# Substitution by substitution: an antibody against an SMI1/KNR4 family protein

The target is an SMI1/KNR4 family protein from Bacillales, possibly a single domain of it: MRGKKFPRELKQFYNEIGYGFVCKSIESRFNRIMGPGSVLDFINGEDIYLDDIRLDHYTDENELVFYEVSELSCLVMNLDEEDTDGCCPIYYEGDLIANSLEDFLRKMNRNPNYYLKK

The starting antibody Fv, numbered sequentially along each chain: VH: EVQLVESGGGLVQPGGSLRLSCAASGYDFDYYAMNWVRQAPGKGLEWVGMITPLEGITRYNQKFKDRFTISVDKSKNTLYLQMNSLRAEDTAVYYCARFASSRGYNGLGYWGQGTLVTVSS VL: DIQMTQSPSSLSASVGDRVTITCRASKTIKRYLAWYQQKPGKAPKLLIYSASNLQSGVPSRFSGSGSGTDFTLTISSLQPEDFATYYCQQFSIYSSTFGQGTKVEIK

This is the structural model for those sequences.
Amino acid sequence: MRGKKFPRELKQFYNEIGYGFVCKSIESRFNRIMGPGSVLDFINGEDIYLDDIRLDHYTDENELVFYEVSELSCLVMNLDEEDTDGCCPIYYEGDLIANSLEDFLRKMNRNPNYYLKK
Amino acid sequence: EVQLVESGGGLVQPGGSLRLSCAASGYDFDYYAMNWVRQAPGKGLEWVGMITPLEGITRYNQKFKDRFTISVDKSKNTLYLQMNSLRAEDTAVYYCARFASSRGYNGLGYWGQGTLVTVSS
Amino acid sequence: DIQMTQSPSSLSASVGDRVTITCRASKTIKRYLAWYQQKPGKAPKLLIYSASNLQSGVPSRFSGSGSGTDFTLTISSLQPEDFATYYCQQFSIYSSTFGQGTKVEIK
Repeated sequence: MRGKKFPRELKQFYNEIGYGFVCKSIESRFNRIMGPGSVLDFINGEDIYLDDIRLDHYTDENELVFYEVSELSCLVMNLDEEDTDGCCPIYYEGDLIANSLEDFLRKMNRNPNYYLKK
Repeated sequence: EVQLVESGGGLVQPGGSLRLSCAASGYDFDYYAMNWVRQAPGKGLEWVGMITPLEGITRYNQKFKDRFTISVDKSKNTLYLQMNSLRAEDTAVYYCARFASSRGYNGLGYWGQGTLVTVSS
Repeated sequence: DIQMTQSPSSLSASVGDRVTITCRASKTIKRYLAWYQQKPGKAPKLLIYSASNLQSGVPSRFSGSGSGTDFTLTISSLQPEDFATYYCQQFSIYSSTFGQGTKVEIK
């Protein structure tokens, strides 16, 4: 991973919650947390992301794509802003939407559309 | 089964306005980008624009950006095209279309039958 | 904006012929290209996505190739139902463009 590594909170999420749990929630191909293999495949432009047009948009080495929203967008963690607890802030198209993965999950549980503009 | 049905076409005078509808069924509307494509009689296909229904993100052919607006009503699984300041060259069949797969960003796999808009003075 | 130039504009061919249609993009579009078939009075039908991937239900005599700026649709042995107009389309994160079309006619 060229200059990108999983923040500690995200690693902990994968180890404790597991990728398969999130993927089982729906038939939907979007609006979900990517497993660690998918995160790496997106970084490398491989497998199902080989011809993904979002690769031309999400080019910042300081941002980790971890959540797919739509054909045009993803959520990112800002790796430069990882705090001492291993938490990275989460951005949607430049807007700060959560201070950590836990914060994001709490907000999503209350309203799965909270970061989307009406 | 995925179905897309356009409506709202008809005869309109130059300078007029018209709103087209595309009723979608057979899939989860919120999770697939929707497109408008038009075809003037005897001419080729022309991409008008697209929208991601979940986010409301739109993209337009720059030719139409100032006159055409794409929107959705997610509660009705319906895509709209609002066309203003219509001109004779806007006469065309208008299709709505959806990507074949959520990972196949390079192909419109589902199309409606089209609705004819005629702009005539 | 990316322009897509399709060649030829029309061609005449016989059943059994190998037919080749090309599209050229004004800038690299990697493999973000689709091919469509359209018959008069009908909506287009997707044949090929991502430059070379055959859409489900499309006969294997259709194939696509290319990357970057130059792309080709090939029909290995033309059938009566293949007389139609063919279009390429590119997608980018910002916009999309169709080629002007290639009409394939009976010789």

Nothing here has been tested at the bench; all structures and binding effects are a model's predictions.

## 1. Heavy Y105D with light I93L

Heavy Y105D with light I93L is predicted to be severely damaging. In the starting baseline, heavy Tyr105 in CDR-H3 hydrogen-bonds to target Asp52 and lies against Ile53 and Glu71. Light Ile93 in CDR-L3 meets target Ile53, Arg54 and Leu72.

The model cannot place this candidate reliably, so its contacts are unknown. An aspartate near Asp52 and Glu71 could be repelled, but the light-chain change may also contribute.

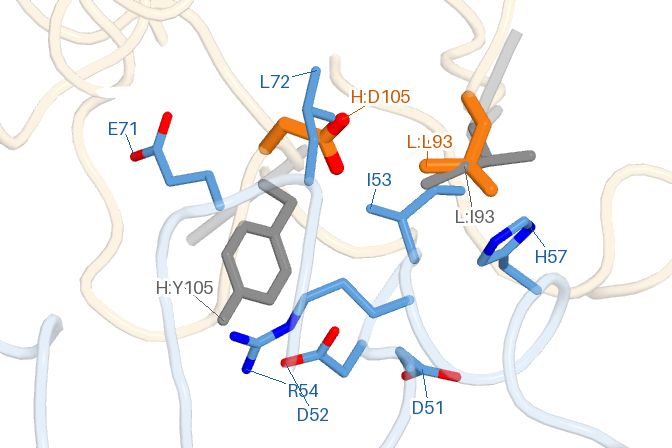
Light I93L and heavy Y105D near target Asp52, Ile53, Arg54, Glu71 and Leu72, with old side chains gray, new ones orange and target residues blue. Here and below, any dashes link polar atoms that lie close in one sampled model; a bond that most other predictions lack is treated as absent in the text.

## 2. Light F91I

Light F91I comes out ahead in the prediction and becomes the baseline. Both side chains at this CDR-L3 position only graze target Ile53, so the local contact does not explain the gain.

Elsewhere, heavy Tyr31 and Tyr32 reach target Phe30, and Tyr31 forms a backbone hydrogen bond with Glu71, while heavy Glu55 loses its bond to target Tyr92. Perhaps the smaller residue lets the antibody settle differently.

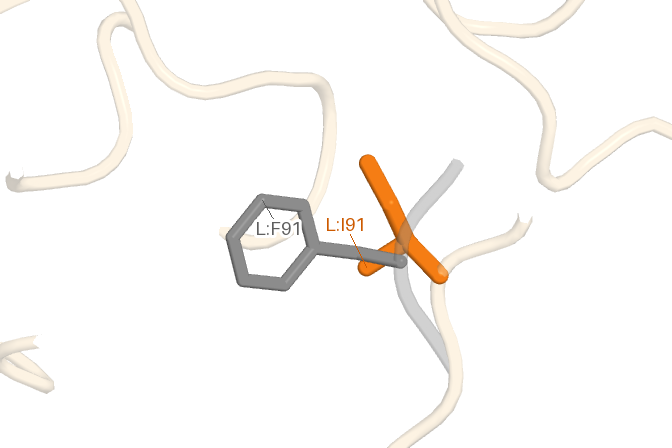
Light F91I, with no target residue near enough to be drawn.

## 3. Heavy Y32H with light Y32M

Pairing heavy Y32H with light Y32M is predicted to be tolerated, with no real gain, and the baseline stands. In CDR-H1, histidine gives up the tyrosine's contact with target Phe30 and only brushes Glu71. In CDR-L1, methionine still meets target Asp51 and Ile53 but loses the hydrogen bonds to Asp56 and the Asp52 backbone. New CDR-H2 contacts with target Ser70, Leu72 and Tyr92 may compensate.

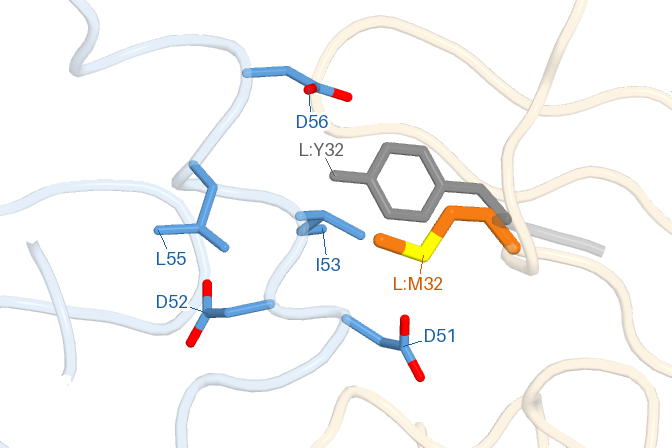
Light Y32M beside target Asp51, Asp52, Ile53 and Asp56.

## 4. Heavy A33K with light S92G

The prediction puts heavy A33K with light S92G far behind, so neither is kept. Heavy Ala33 in CDR-H1 touches target Leu72 and bonds through its backbone to Glu71. Lysine forms a salt bridge with Glu71 instead, but the antibody shifts and heavy Tyr31 loses its hold on target Phe30, Asn31 and Glu71.

The long side chain may not fit here. Light position 92 only skims target Ile53 either way, though glycine could loosen CDR-L3.

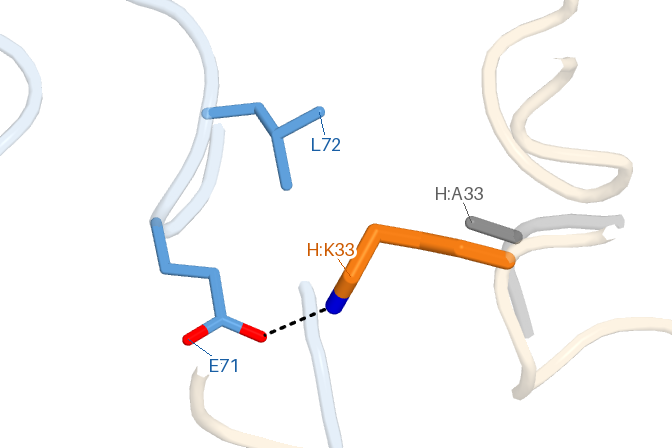
Heavy A33K near target Glu71 and Leu72, with the old binder laid onto the new pose.

## 5. Heavy S102Y/Y105N

Heavy S102Y/Y105N finishes about level in the prediction, leaving the baseline unchanged. Where Ser102 hardly reached target Phe30, tyrosine rests against Arg32 and makes a backbone hydrogen bond with Glu71. Asn105 trades the ring's contacts with target Asp52, Ile53 and Glu71 for hydrogen bonds to the Ile48 and Leu50 backbone. Heavy Tyr31 again loses its contacts, which may cancel these CDR-H3 gains.

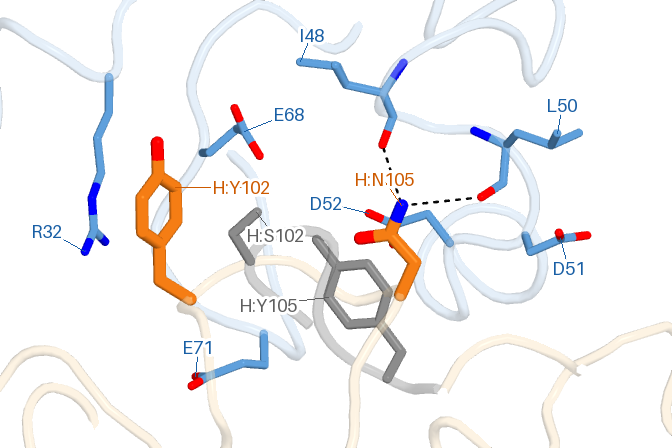
Heavy S102Y/Y105N among target Arg32, Ile48, Leu50, Asp52 and Glu71.

## 6. Heavy Y105L

On its own, heavy Y105L is predicted to be damaging and is dropped. Leucine keeps the contact with target Glu71 but lets go of Asp52 and Ile53, and heavy Tyr31 loses its backbone bond to Glu71. Since the asparagine candidate held level, the ring itself seems dispensable. A purely hydrophobic side chain may simply suit these acidic surroundings poorly.

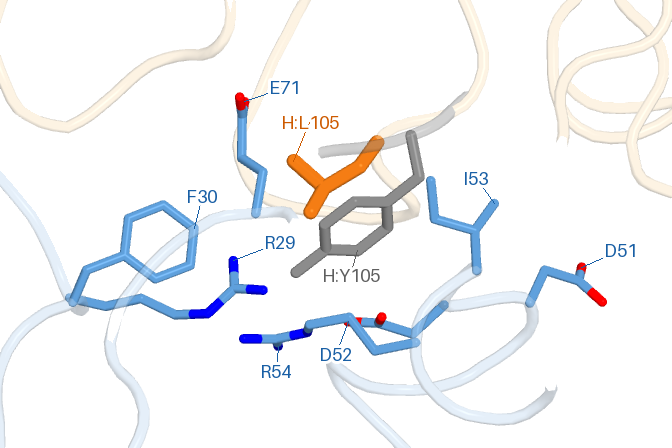
Heavy Y105L with target Asp52, Ile53 and Glu71.

## 7. Heavy F99N/G104Y

With heavy F99N/G104Y, the design comes out behind in the prediction, and the baseline holds. Phe99 in CDR-H3 leans on target Glu71, whereas asparagine finds no lasting partner. Tyr104 reaches target Ile53 and Leu72 and bonds through its backbone to Glu71, which the glycine merely grazed.

However, the antibody moves, pulling heavy Tyr31 away from target Phe30, Asn31 and Glu71. Either the lost ring or the added bulk could be responsible.

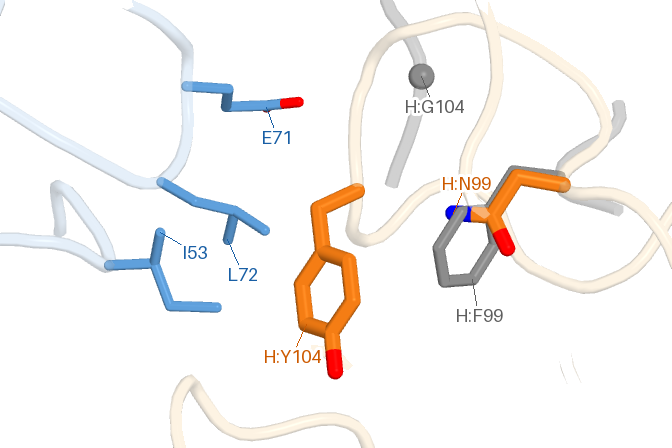
Heavy F99N/G104Y near target Ile53, Glu71 and Leu72, with the old binder laid onto the new pose.

## 8. Heavy S102G/Y105K

Heavy S102G/Y105K is predicted to be advantageous, and both substitutions enter the baseline. Neither new residue touches the target consistently, so Tyr105's contacts with target Asp52, Ile53 and Glu71 disappear. Instead, the neighboring heavy Arg103 gains contacts with target Phe30 and Tyr49.

Glycine may let the loop reposition Arg103, and lysine may complement the acidic surface from a distance. That would fit the results with aspartate, asparagine and leucine at 105, but the two effects cannot be separated.

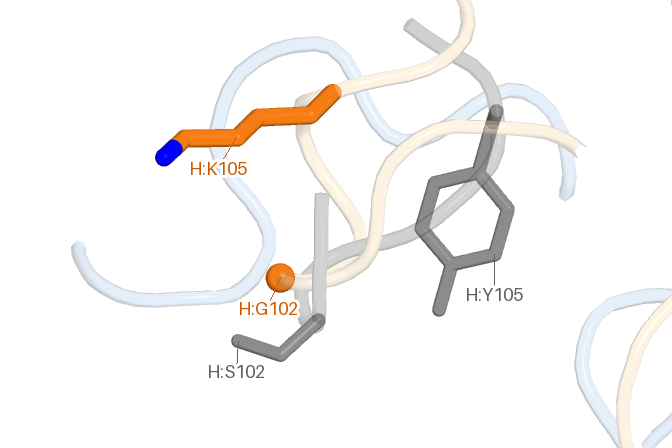
Heavy S102G/Y105K, with the old binder laid onto the new pose and no target residue within drawing range.

## 9. Heavy E55Y with light I91Y

Combining heavy E55Y and light I91Y sends the design far behind in the prediction, and both are discarded. Heavy Glu55 in CDR-H2 touches target Val69 and hydrogen-bonds to Ser70 and Ser73, while light Ile91 now sits against target Ile53.

No dependable binding arrangement emerges for the candidate. Losing a carboxylate suited to the serine hydroxyls could explain this, as could returning a large ring to light position 91.

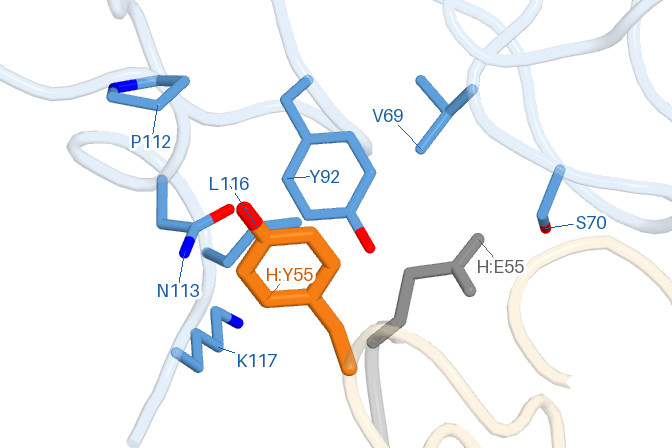
Heavy E55Y near target Val69, Ser70 and Tyr92, with the variant laid onto the earlier design's pose.

## 10. Heavy M50S/T52V

Heavy M50S/T52V comes out ahead in the prediction and is carried forward. Both original CDR-H2 residues touch target Leu72. Serine withdraws from it, while valine keeps the contact and replaces threonine's hydroxyl with a methyl group, plausibly a better match for leucine.

Heavy Glu55 also regains its hydrogen bond to target Tyr92, and heavy Tyr32 meets Glu71, although light Tyr32 loses its bond to target Asp56. The benefit belongs to the pair, since neither substitution is tested alone.

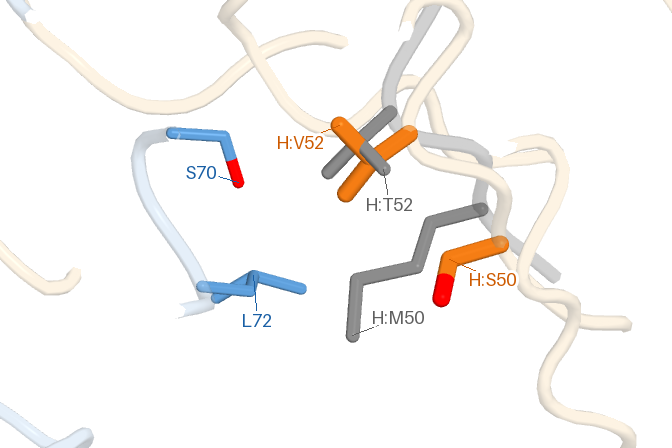
Heavy M50S/T52V beside target Ser70 and Leu72.

## 11. Heavy R103Y

Heavy R103Y is predicted to be tolerated but no improvement, so arginine stays. It forms a salt bridge with target Glu68, bonds to the Arg29 backbone and lies against Phe30, Ile48 and Tyr49, but it also sits near the positive Arg32 and Arg54.

Tyrosine keeps much of this, losing Phe30 and hydrogen-bonding to Glu68. Relief from charge repulsion may offset the lost salt bridge.

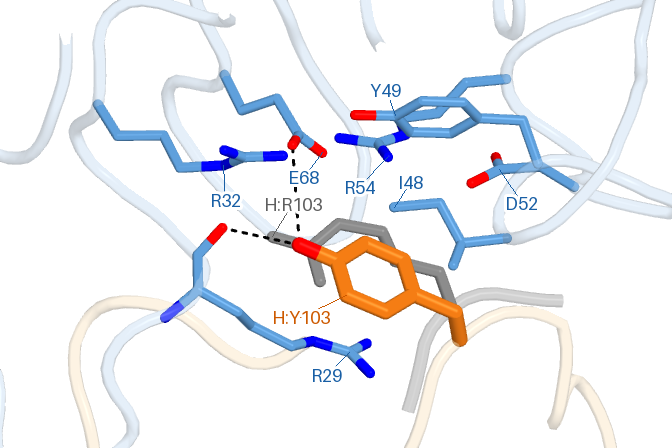
Heavy R103Y among target Arg29, Arg32, Ile48, Tyr49, Arg54 and Glu68.

## 12. Heavy N106D with light S50G

The model predicts heavy N106D with light S50G to be damaging, and the baseline remains. Heavy Asn106 in CDR-H3 bonds to the backbone of target Asp51 and touches Ile53; light Ser50 in CDR-L2 also meets Asp51. Both replacements disengage, and heavy Arg103 loses its Arg29 bond and Tyr49 contact.

Aspartate lacks asparagine's hydrogen-bond donor and adds negative charge near target Asp51 and Asp52. That is a plausible cause, though the missing serine may matter too.

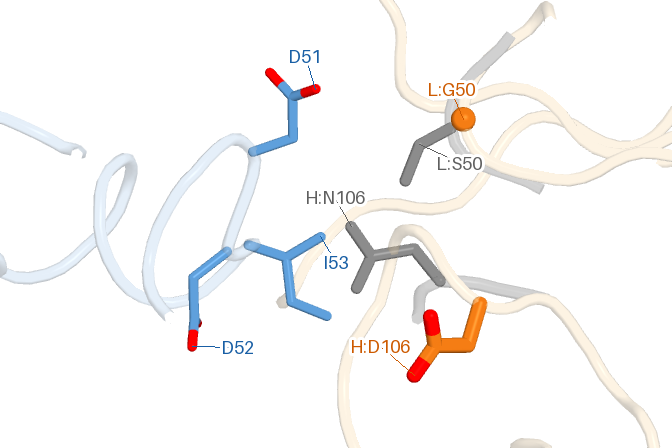
Heavy N106D and light S50G near target Asp51, Asp52 and Ile53.

## 13. Heavy Y31N

Heavy Y31N falls behind in the prediction and is not adopted. Tyrosine lies against target Phe30 and Asn31 and shares a backbone hydrogen bond with Glu71. Asparagine preserves that bond and the Phe30 contact, and even hydrogen-bonds to Asn31. The contacts alone do not explain the decline; the ring's broader surface may be worth more than the new bond.

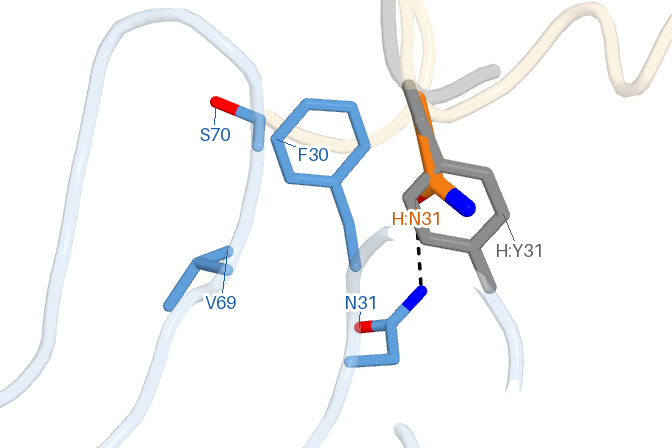
Heavy Y31N beside target Phe30 and Asn31.

## 14. Heavy E55Y/G56F

For heavy E55Y/G56F, the predicted damage is large, and the baseline is retained. Tyr55 nestles against target Val69, Tyr92 and Leu116, and Phe56 reaches Lys118 where glycine made no stable contact. Gone, however, are Glu55's hydrogen bonds to target Ser70, Ser73 and Tyr92.

Both candidates containing E55Y fare poorly, suggesting that nonpolar contact cannot replace this network, although each carries a second substitution.

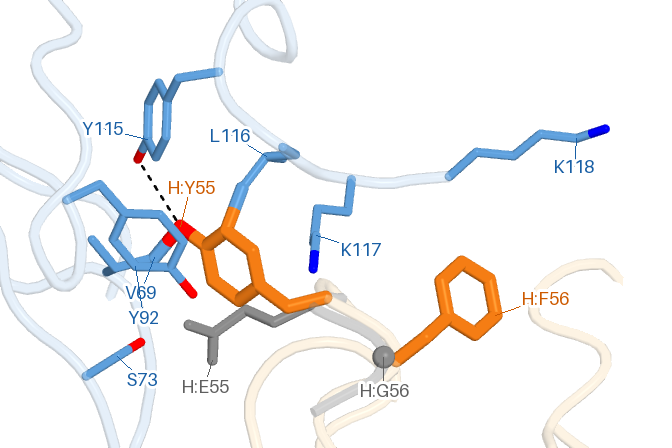
Heavy E55Y/G56F near target Val69, Ser73, Tyr92, Leu116 and Lys118.

## 15. Heavy Y31D with light S92G

Heavy Y31D with light S92G comes out far behind in the prediction and is set aside. Unlike tyrosine, Asp31 only brushes target Arg29, Phe30 and Glu71, and the backbone bond to Glu71 disappears. Heavy Tyr32 also loses target Phe30.

This fits the preference for a ring suggested by Y31N, perhaps worsened by negative charge near Glu71. Light position 92 still only skims target Ile53, but S92G also appears in candidate 4 and may share the blame.

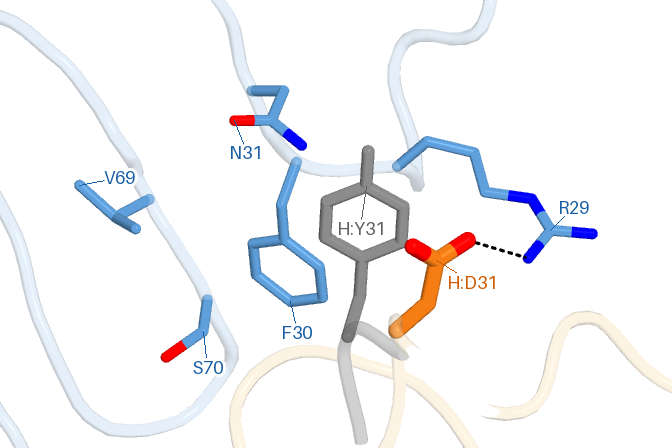
Heavy Y31D near target Arg29, Phe30 and Asn31.

## What this target wants from a binder

The best design is candidate 10, which combines light F91I with heavy M50S/T52V/S102G/Y105K. It comes out far ahead of the start in the prediction, with a confidently modelled interface.

Its sequence: VH: EVQLVESGGGLVQPGGSLRLSCAASGYDFDYYAMNWVRQAPGKGLEWVGSIVPLEGITRYNQKFKDRFTISVDKSKNTLYLQMNSLRAEDTAVYYCARFASGRGKNGLGYWGQGTLVTVSS VL: DIQMTQSPSSLSASVGDRVTITCRASKTIKRYLAWYQQKPGKAPKLLIYSASNLQSGVPSRFSGSGSGTDFTLTISSLQPEDFATYYCQQISIYSSTFGQGTKVEIK

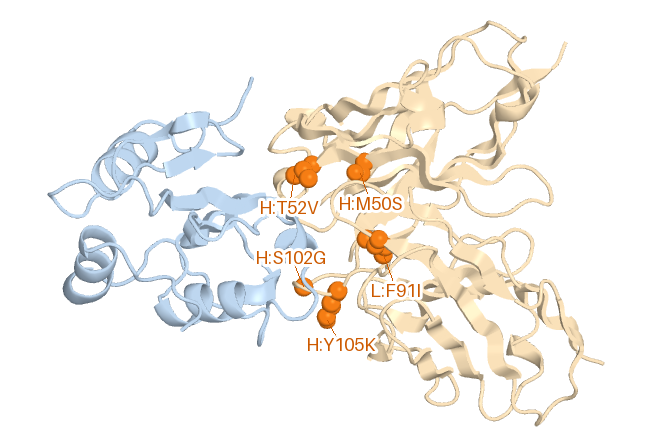
The final complex, with the target pale blue, the binder pale orange and side chains that differ from the start as orange spheres.

The predictions favor a binder that surrounds target Glu71 and Leu72, using a backbone hydrogen bond from a small heavy Ala33, a ring at heavy 99 and a compact hydrophobe at heavy 52. Alongside these, tyrosine is preferred at heavy 31 against target Phe30 and Asn31, and glutamate at heavy 55 for the hydroxyls of Ser70, Ser73 and Tyr92. Heavy 103 accepts arginine or tyrosine, both able to reach Glu68 and cover Ile48 and Tyr49.

At the target's acidic stretch from Asp51 to Asp56, the favored design offers positive charges and hydrogen-bond donors: light Lys30, Arg31 and Tyr32, and heavy Asn106. Isoleucines at light 91 and 93 meet target Ile53 and Leu72, respectively.

The predictions argue against leucine at heavy 105 and asparagine at heavy 31. Less certainly, because the evidence comes from paired substitutions, they discourage aspartate at heavy 31, 105 or 106, bulk at heavy 33 or 104, tyrosine at heavy 55 and glycine at light 92.